Client: The target is a DUF1508 domain-containing protein from Gammaproteobacteria: MSRFELNKSDDGKFNFSLKGDNGETLLVNSKPYFSKGSAMSDISSIRNNCEYEDRYERKEANGKYFFNLQAANHAVLGVSEEYPNEQMLEDAIALAKSQGTTGDIQASA

The starting binder is a nanobody, numbered sequentially: QVQLQESGGGLVQAGGSLRLSCAASGSISGILWMGWYRQAPGKQREFVAISGDGDIQLAGSVKGRFTISRDNAKNTVYLQMNSLEPEDTAVYYCNVWYRGKDYWGQGTQVTVSA

Computed backbone of the complex, before any changes:
Amino acid sequence: MSRFELNKSDDGKFNFSLKGDNGETLLVNSKPYFSKGSAMSDISSIRNNCEYEDRYERKEANGKYFFNLQAANHAVLGVSEEYPNEQMLEDAIALAKSQGTTGDIQASA
Amino acid sequence: QVQLQESGGGLVQAGGSLRLSCAASGSISGILWMGWYRQAPGKQREFVAISGDGDIQLAGSVKGRFTISRDNAKNTVYLQMNSLEPEDTAVYYCNVWYRGKDYWGQGTQVTVSA
Repeated sequence: MSRFELNKSDDGKFNFSLKGDNGETLLVNSKPYFSKGSAMSDISSIRNNCEYEDRYERKEANGKYFFNLQAANHAVLGVSEEYPNEQMLEDAIALAKSQGTTGDIQASA
Repeated sequence: QVQLQESGGGLVQAGGSLRLSCAASGSISGILWMGWYRQAPGKQREFVAISGDGDIQLAGSVKGRFTISRDNAKNTVYLQMNSLEPEDTAVYYCNVWYRGKDYWGQGTQVTVSA
């Protein structure tokens, strides 16, 4: 089952990740969060945006490929892992589109 | 790896001012979130201020007295601390958040005498 994982670090920052059906990390937060609510709000936005092709900004840096997932207003909601080639990038986008709508959120203390 | 170089701490009388700086270097290809935490003796490390991607956040206890700014060309963050009070006495730590990782400076002592 795909799910969002939301964790609070010892310094009080919140971080999230979208985990795919096989446990792979598809997205992580693009900025640090200082409240659980702000992290949860962007997770909700990811669910509402991840199905649409035009929300994906493909990036290449240092021979690696990654994507940003954006809201309709171009605010960055999450960022992918780095992939070694374009095919793996496109496979990850396809998974984010199909699995990013999950309502399952696992929050650790 | 990101390396941090802090400066600017010291001893000041109440009502005085100090300016802290922290420069980040290393393999940096994206936006850094740079800021400051502080830790008073016997207390937990607490958030002071952070700046990144055009945003600024300040802890309520320092709002109106402290200002955070940065020079993006130098990857350097500054904390201007005005109207200092004895309760601001702490070790101030530079914090950089980059792609899900936190980097910490060694800390600089700020002491505010009555």

Where do they meet?

Consultant: Binder W33 and W97 lie against target K31 and P32, while binder F47, I50 and Q57 gather around target F34. Binder Y37, N95 and D102 make polar contacts with target K13, and binder R99 reaches target E82. All structures and binding effects here are computed, not measured.

Client: Does the binder with S29K+D102G bind less well than the starting design?

Consultant: Yes, far less well by prediction, with no reliable pose. In CDR1, S29 only grazes target N62. In CDR3, D102 forms a salt bridge with target K13 that glycine cannot keep, though either mutation could be responsible.

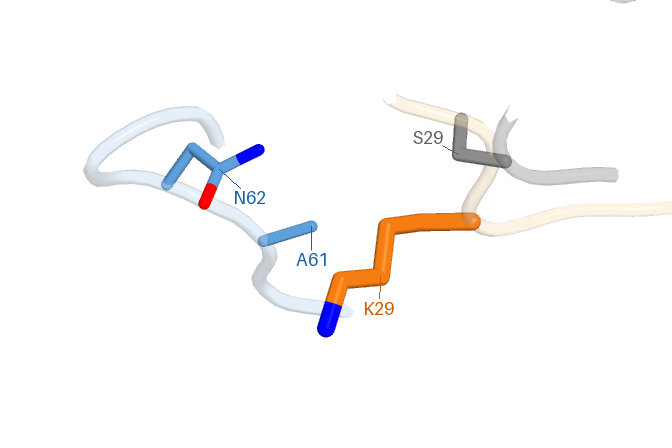
S29K near target A61 and N62, with the old side chain gray, the new one orange and target residues blue. The close-ups each come from a single predicted structure, whose polar contacts are dashed; only those that persist from model to model count as bonds in the text.

Client: Is W33G+W97I a weaker or stronger partner?

Consultant: Much weaker, the predictions suggest, and its placement is uncertain. Both tryptophans, in CDR1 and CDR3, cover target K31 and P32, so shrinking them together probably strips away too much nonpolar surface.

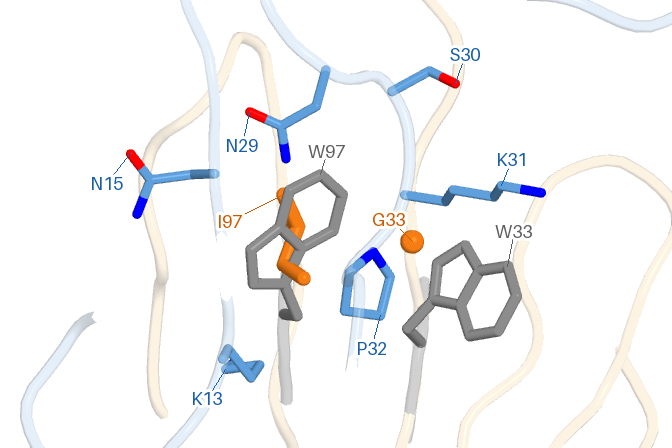
W97I and W33G beside target N29, S30, K31 and P32.

Client: Briefly: I50S+W97A and binding?

Consultant: Predicted to impair it severely, with no dependable complex. CDR2's I50 rests on target F34, and W97 spans target K13 and N29 through P32. Small replacements presumably leave both patches exposed.

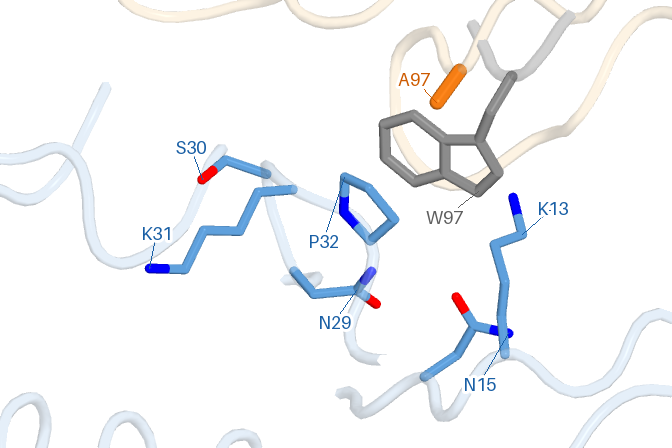
W97A beside target K13 and N29 through P32.

Client: Is binding lower or higher after W97E+R99A?

Consultant: Far lower in the prediction, which finds no settled pose. Glutamate puts a charge where the ring meets target K31 and P32, and alanine gives up arginine's reach to target E82. Both may cost.

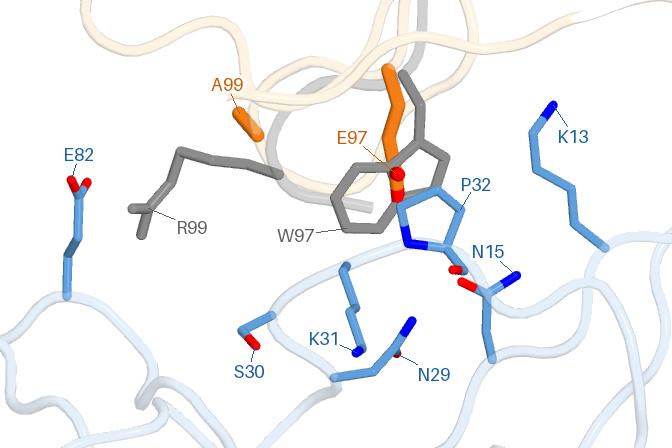
W97E and R99A laid onto the earlier pose, near target K31, P32 and E82.

Client: Does S29G+N95P bind less well than the incumbent, our best design so far?

Consultant: Yes, less well as modelled. G29 still only skims the target, while proline at the base of CDR3 loses N95's hydrogen bond to target K13. D102's salt bridge and Y37's packing on target D11 also go, perhaps outweighing new packing on target V76 and P32.

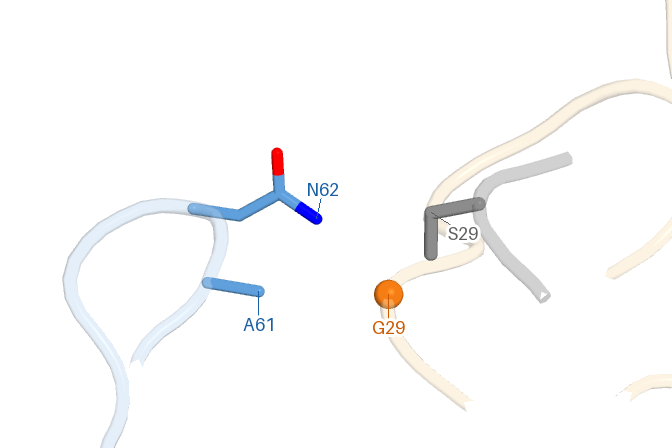
S29G near target A61 and N62.

Client: Is R99K+D102N weaker or stronger?

Consultant: Weaker, by prediction. K99 touches target V79 and forms a salt bridge with target E82. N102 trades the salt bridge to target K13 for hydrogen bonds to target D11 and K13, removing a like-charge pairing with D11. These contacts look reasonable and don't explain the drop.

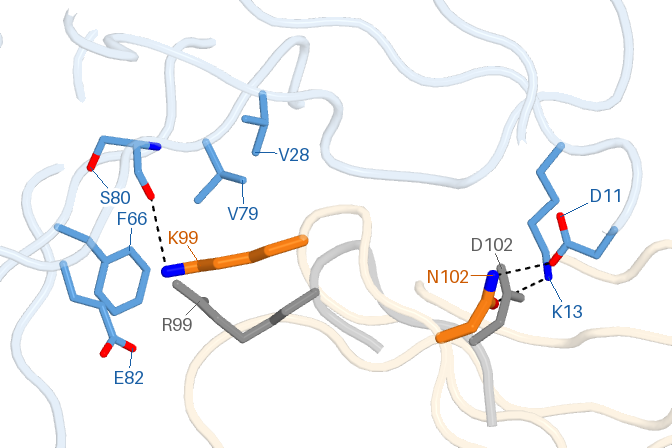
R99K and D102N among target D11, K13, V79 and E82.

Client: Briefly: W97L+G100A and binding?

Consultant: Predicted to improve it greatly, making this the incumbent. Leucine keeps target K31 and P32 but releases target K13, N29 and S30. Where G100 has no steady contact, A100 nestles against target N15 and V28 and forms a backbone-to-backbone hydrogen bond with target N29. Binder S29 also gains target F66, and binder I31 gains target S30 and V76. Less bulk at 97 may let the loops settle closer, though the mutations share the credit.

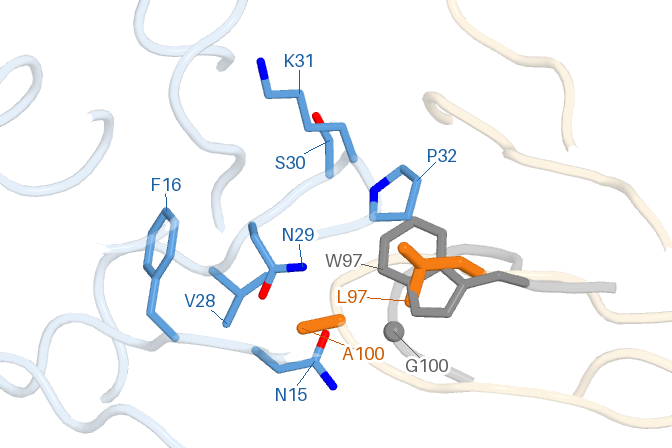
W97L and G100A beside target N15, V28, N29, K31 and P32.

Client: Is binding lower or higher after D55E+L97W?

Consultant: Computed to be far lower. CDR2 position 55 makes no lasting contact either way. Tryptophan regains its broad footprint and hydrogen-bonds to target N15, but the new packing by binder S29 and I31 disappears. That suggests the ring holds CDR1 away from the target.

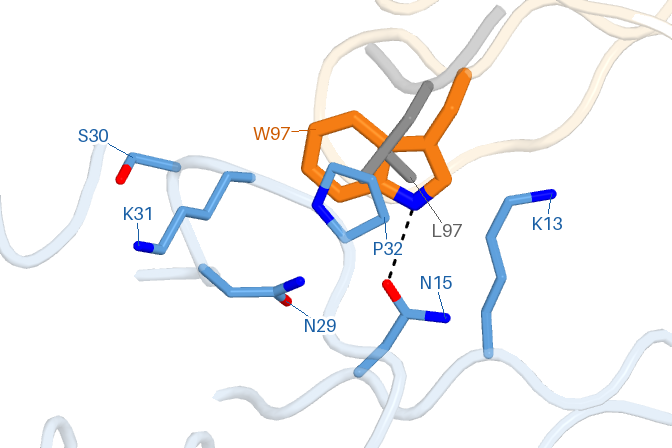
L97W beside target K13, N15 and N29 through P32.

Client: Does I31V+L97P bind less well than the incumbent?

Consultant: Yes, much less well in the model, without a trustworthy pose. Valine shortens the side chain touching target S30 and V76. Proline replaces the leucine on target K31 and P32, and may distort CDR3.

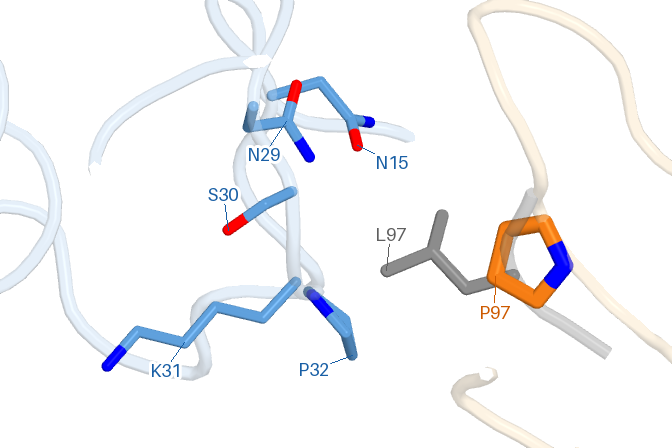
L97P near target S30, K31 and P32.

Client: Is I28Y+I50L a weaker or stronger partner?

Consultant: Weaker, the model indicates. CDR1 position 28 just brushes target N62 with either residue. I50 touches target P32 and F34, whereas L50 keeps only P32, so side-chain shape may matter here.

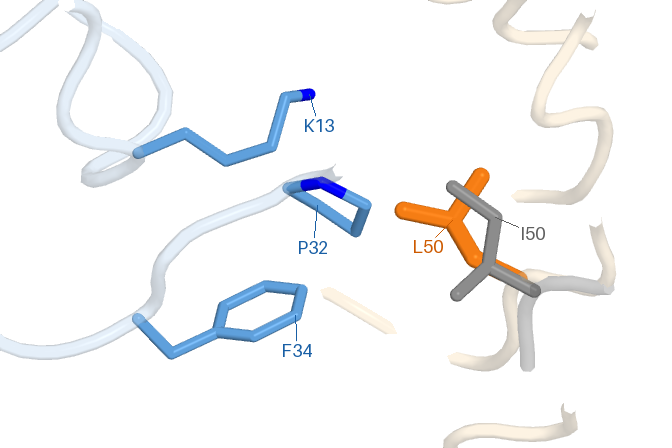
I50L near target K13, P32 and F34.

Client: Briefly: L32F+G54T and binding?

Consultant: Expected to improve it, and both carry into the new incumbent. Neither position, in CDR1 and CDR2 respectively, touches the target steadily before or after. Contacts don't explain the gain, though steadier loops are a possibility.

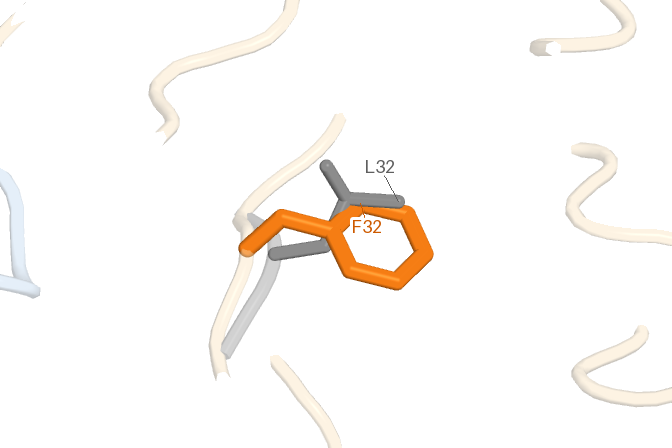
L32F, with no target residue close enough to be drawn.

Client: Is binding lower or higher after Q57E+A100V?

Consultant: Far lower, as predicted. E57 still lies on target F34. V100 keeps target V28 and picks up E81, but loses target N15 and the backbone bond to N29. Binder R99 shifts from target E82 toward F67, N68 and V79, and binder N95 lets go of target K13. Valine's branch may be too bulky here.

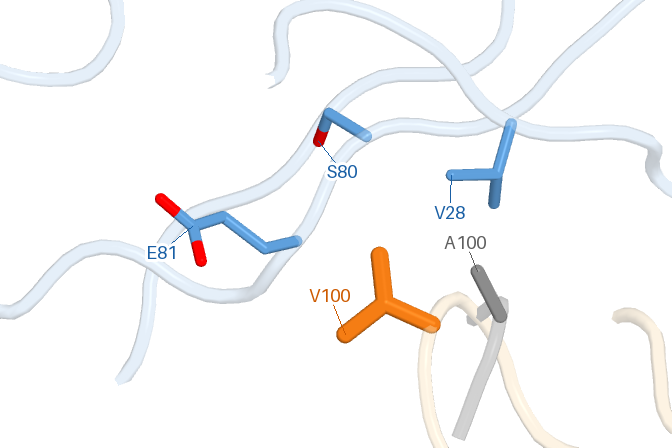
A100V near target V28, S80 and E81, with the old binder laid onto the new pose.

Client: Does L97K+R99A bind less well than the incumbent?

Consultant: Yes, far less well by computation, with no credible docking. Lysine brings positive charge toward target K31. Alanine forfeits R99's packing on target F66, its hydrogen bond to the target S80 backbone and its salt bridge with target E82.

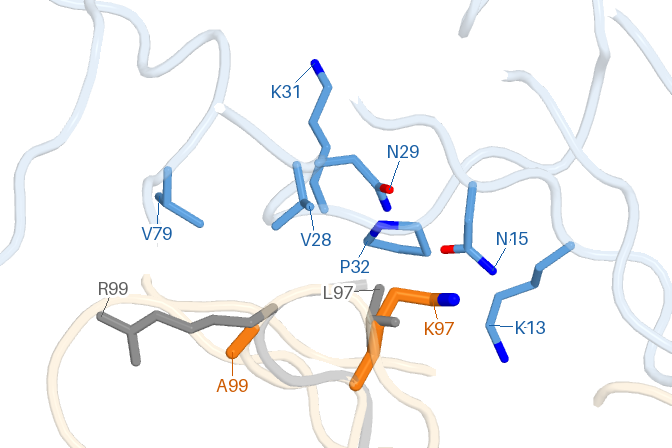
R99A and L97K laid onto the earlier pose, near target K31, P32 and V79.

Client: Is S29E+Y98G weaker or stronger?

Consultant: Much weaker in the model, and the pose is unresolved. Both original residues only graze target E82, so lost contacts explain little. Glutamate might repel E82, or glycine might loosen CDR3.

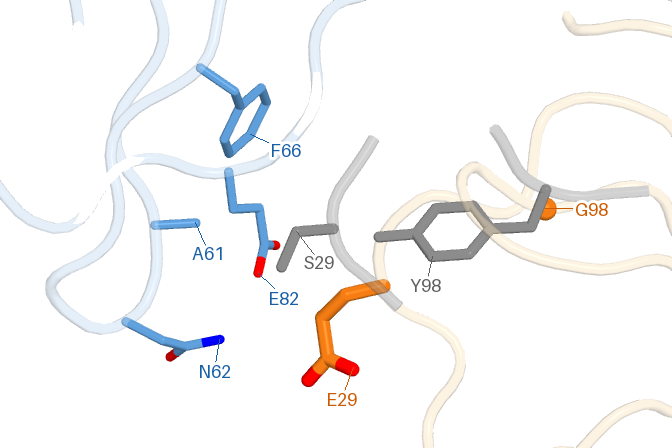
S29E and Y98G near target N62, F66 and E82.

Client: Briefly: N95E+A100V and binding?

Consultant: Predicted to impair it badly. E95 turns the hydrogen bond with target K13 into a salt bridge, but sits near negatively charged target D11. V100 again loses the backbone bond to target N29, and binder R99 again slides toward target N68. The recurrence points to valine, without isolating it.

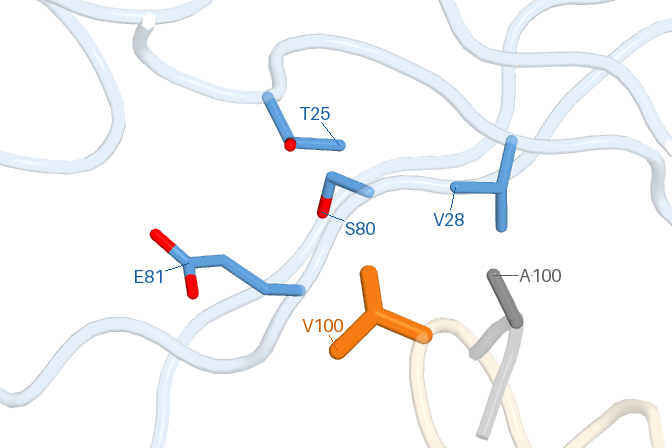
A100V near target V28, S80 and E81, with the old binder laid onto the new pose.

Client: Is binding lower or higher after L97N+R99S?

Consultant: Predicted far lower, with no convincing pose. Asparagine is probably a poor substitute for leucine's nonpolar contact with target K31 and P32, and serine lacks the length and charge to pair with target E82.

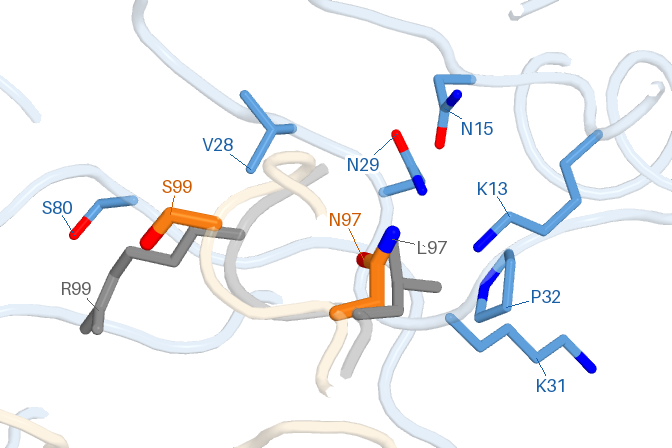
R99S and L97N near target K31, P32 and S80.

Client: Does Q57I+Y98L bind less well than the incumbent?

Consultant: No, it is predicted to bind better, and becomes the incumbent. Isoleucine keeps glutamine's contact with target F34, and its nonpolar side chain plausibly suits that ring better. L98 drops tyrosine's faint contact with target E82. Either mutation could contribute.

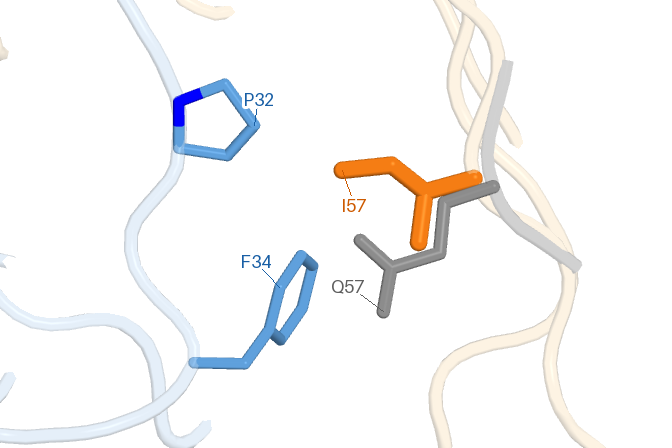
Q57I beside target P32 and F34.

Client: Which design is best overall?

Consultant: That one, carrying L32F+G54T+Q57I+W97L+Y98L+G100A. It has a confidently modelled interface and far better predicted binding than the start.

Its sequence is: QVQLQESGGGLVQAGGSLRLSCAASGSISGIFWMGWYRQAPGKQREFVAISGDTDIILAGSVKGRFTISRDNAKNTVYLQMNSLEPEDTAVYYCNVLLRAKDYWGQGTQVTVSA

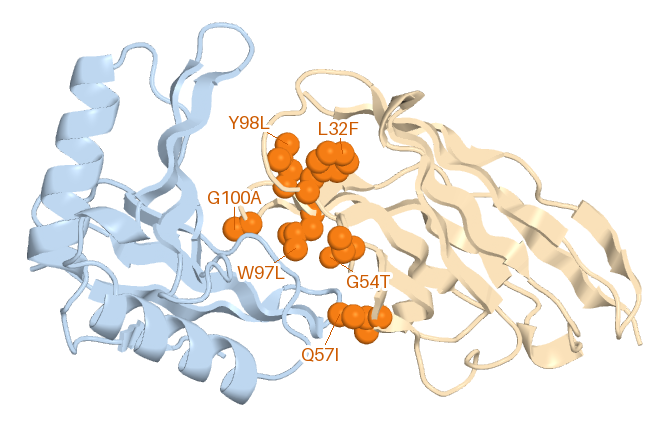
The final complex, with the target pale blue, the binder pale orange and side chains that differ from the start as orange spheres.

Client: What does this target want from a binder?

Consultant: The predictions favor nonpolar cover for target K31, P32 and F34, supplied by binder W33, F47, I50, I57 and a medium-sized leucine at 97. They favor a small alanine at binder 100, whose backbone meets target N29, with binder I31 against target S30 and V76 and binder S29 by target F66 and E82. On the polar side, they favor binder R99 opposite target E82, and binder Y37, N95 and D102 around target K13, with W104 against target D11.

Mutations come in pairs, so individual blame is tentative. Still, the predictions argue against restored bulk, charge or proline at binder 97, valine at 100, short side chains at 99, and disturbing the contacts around target K13.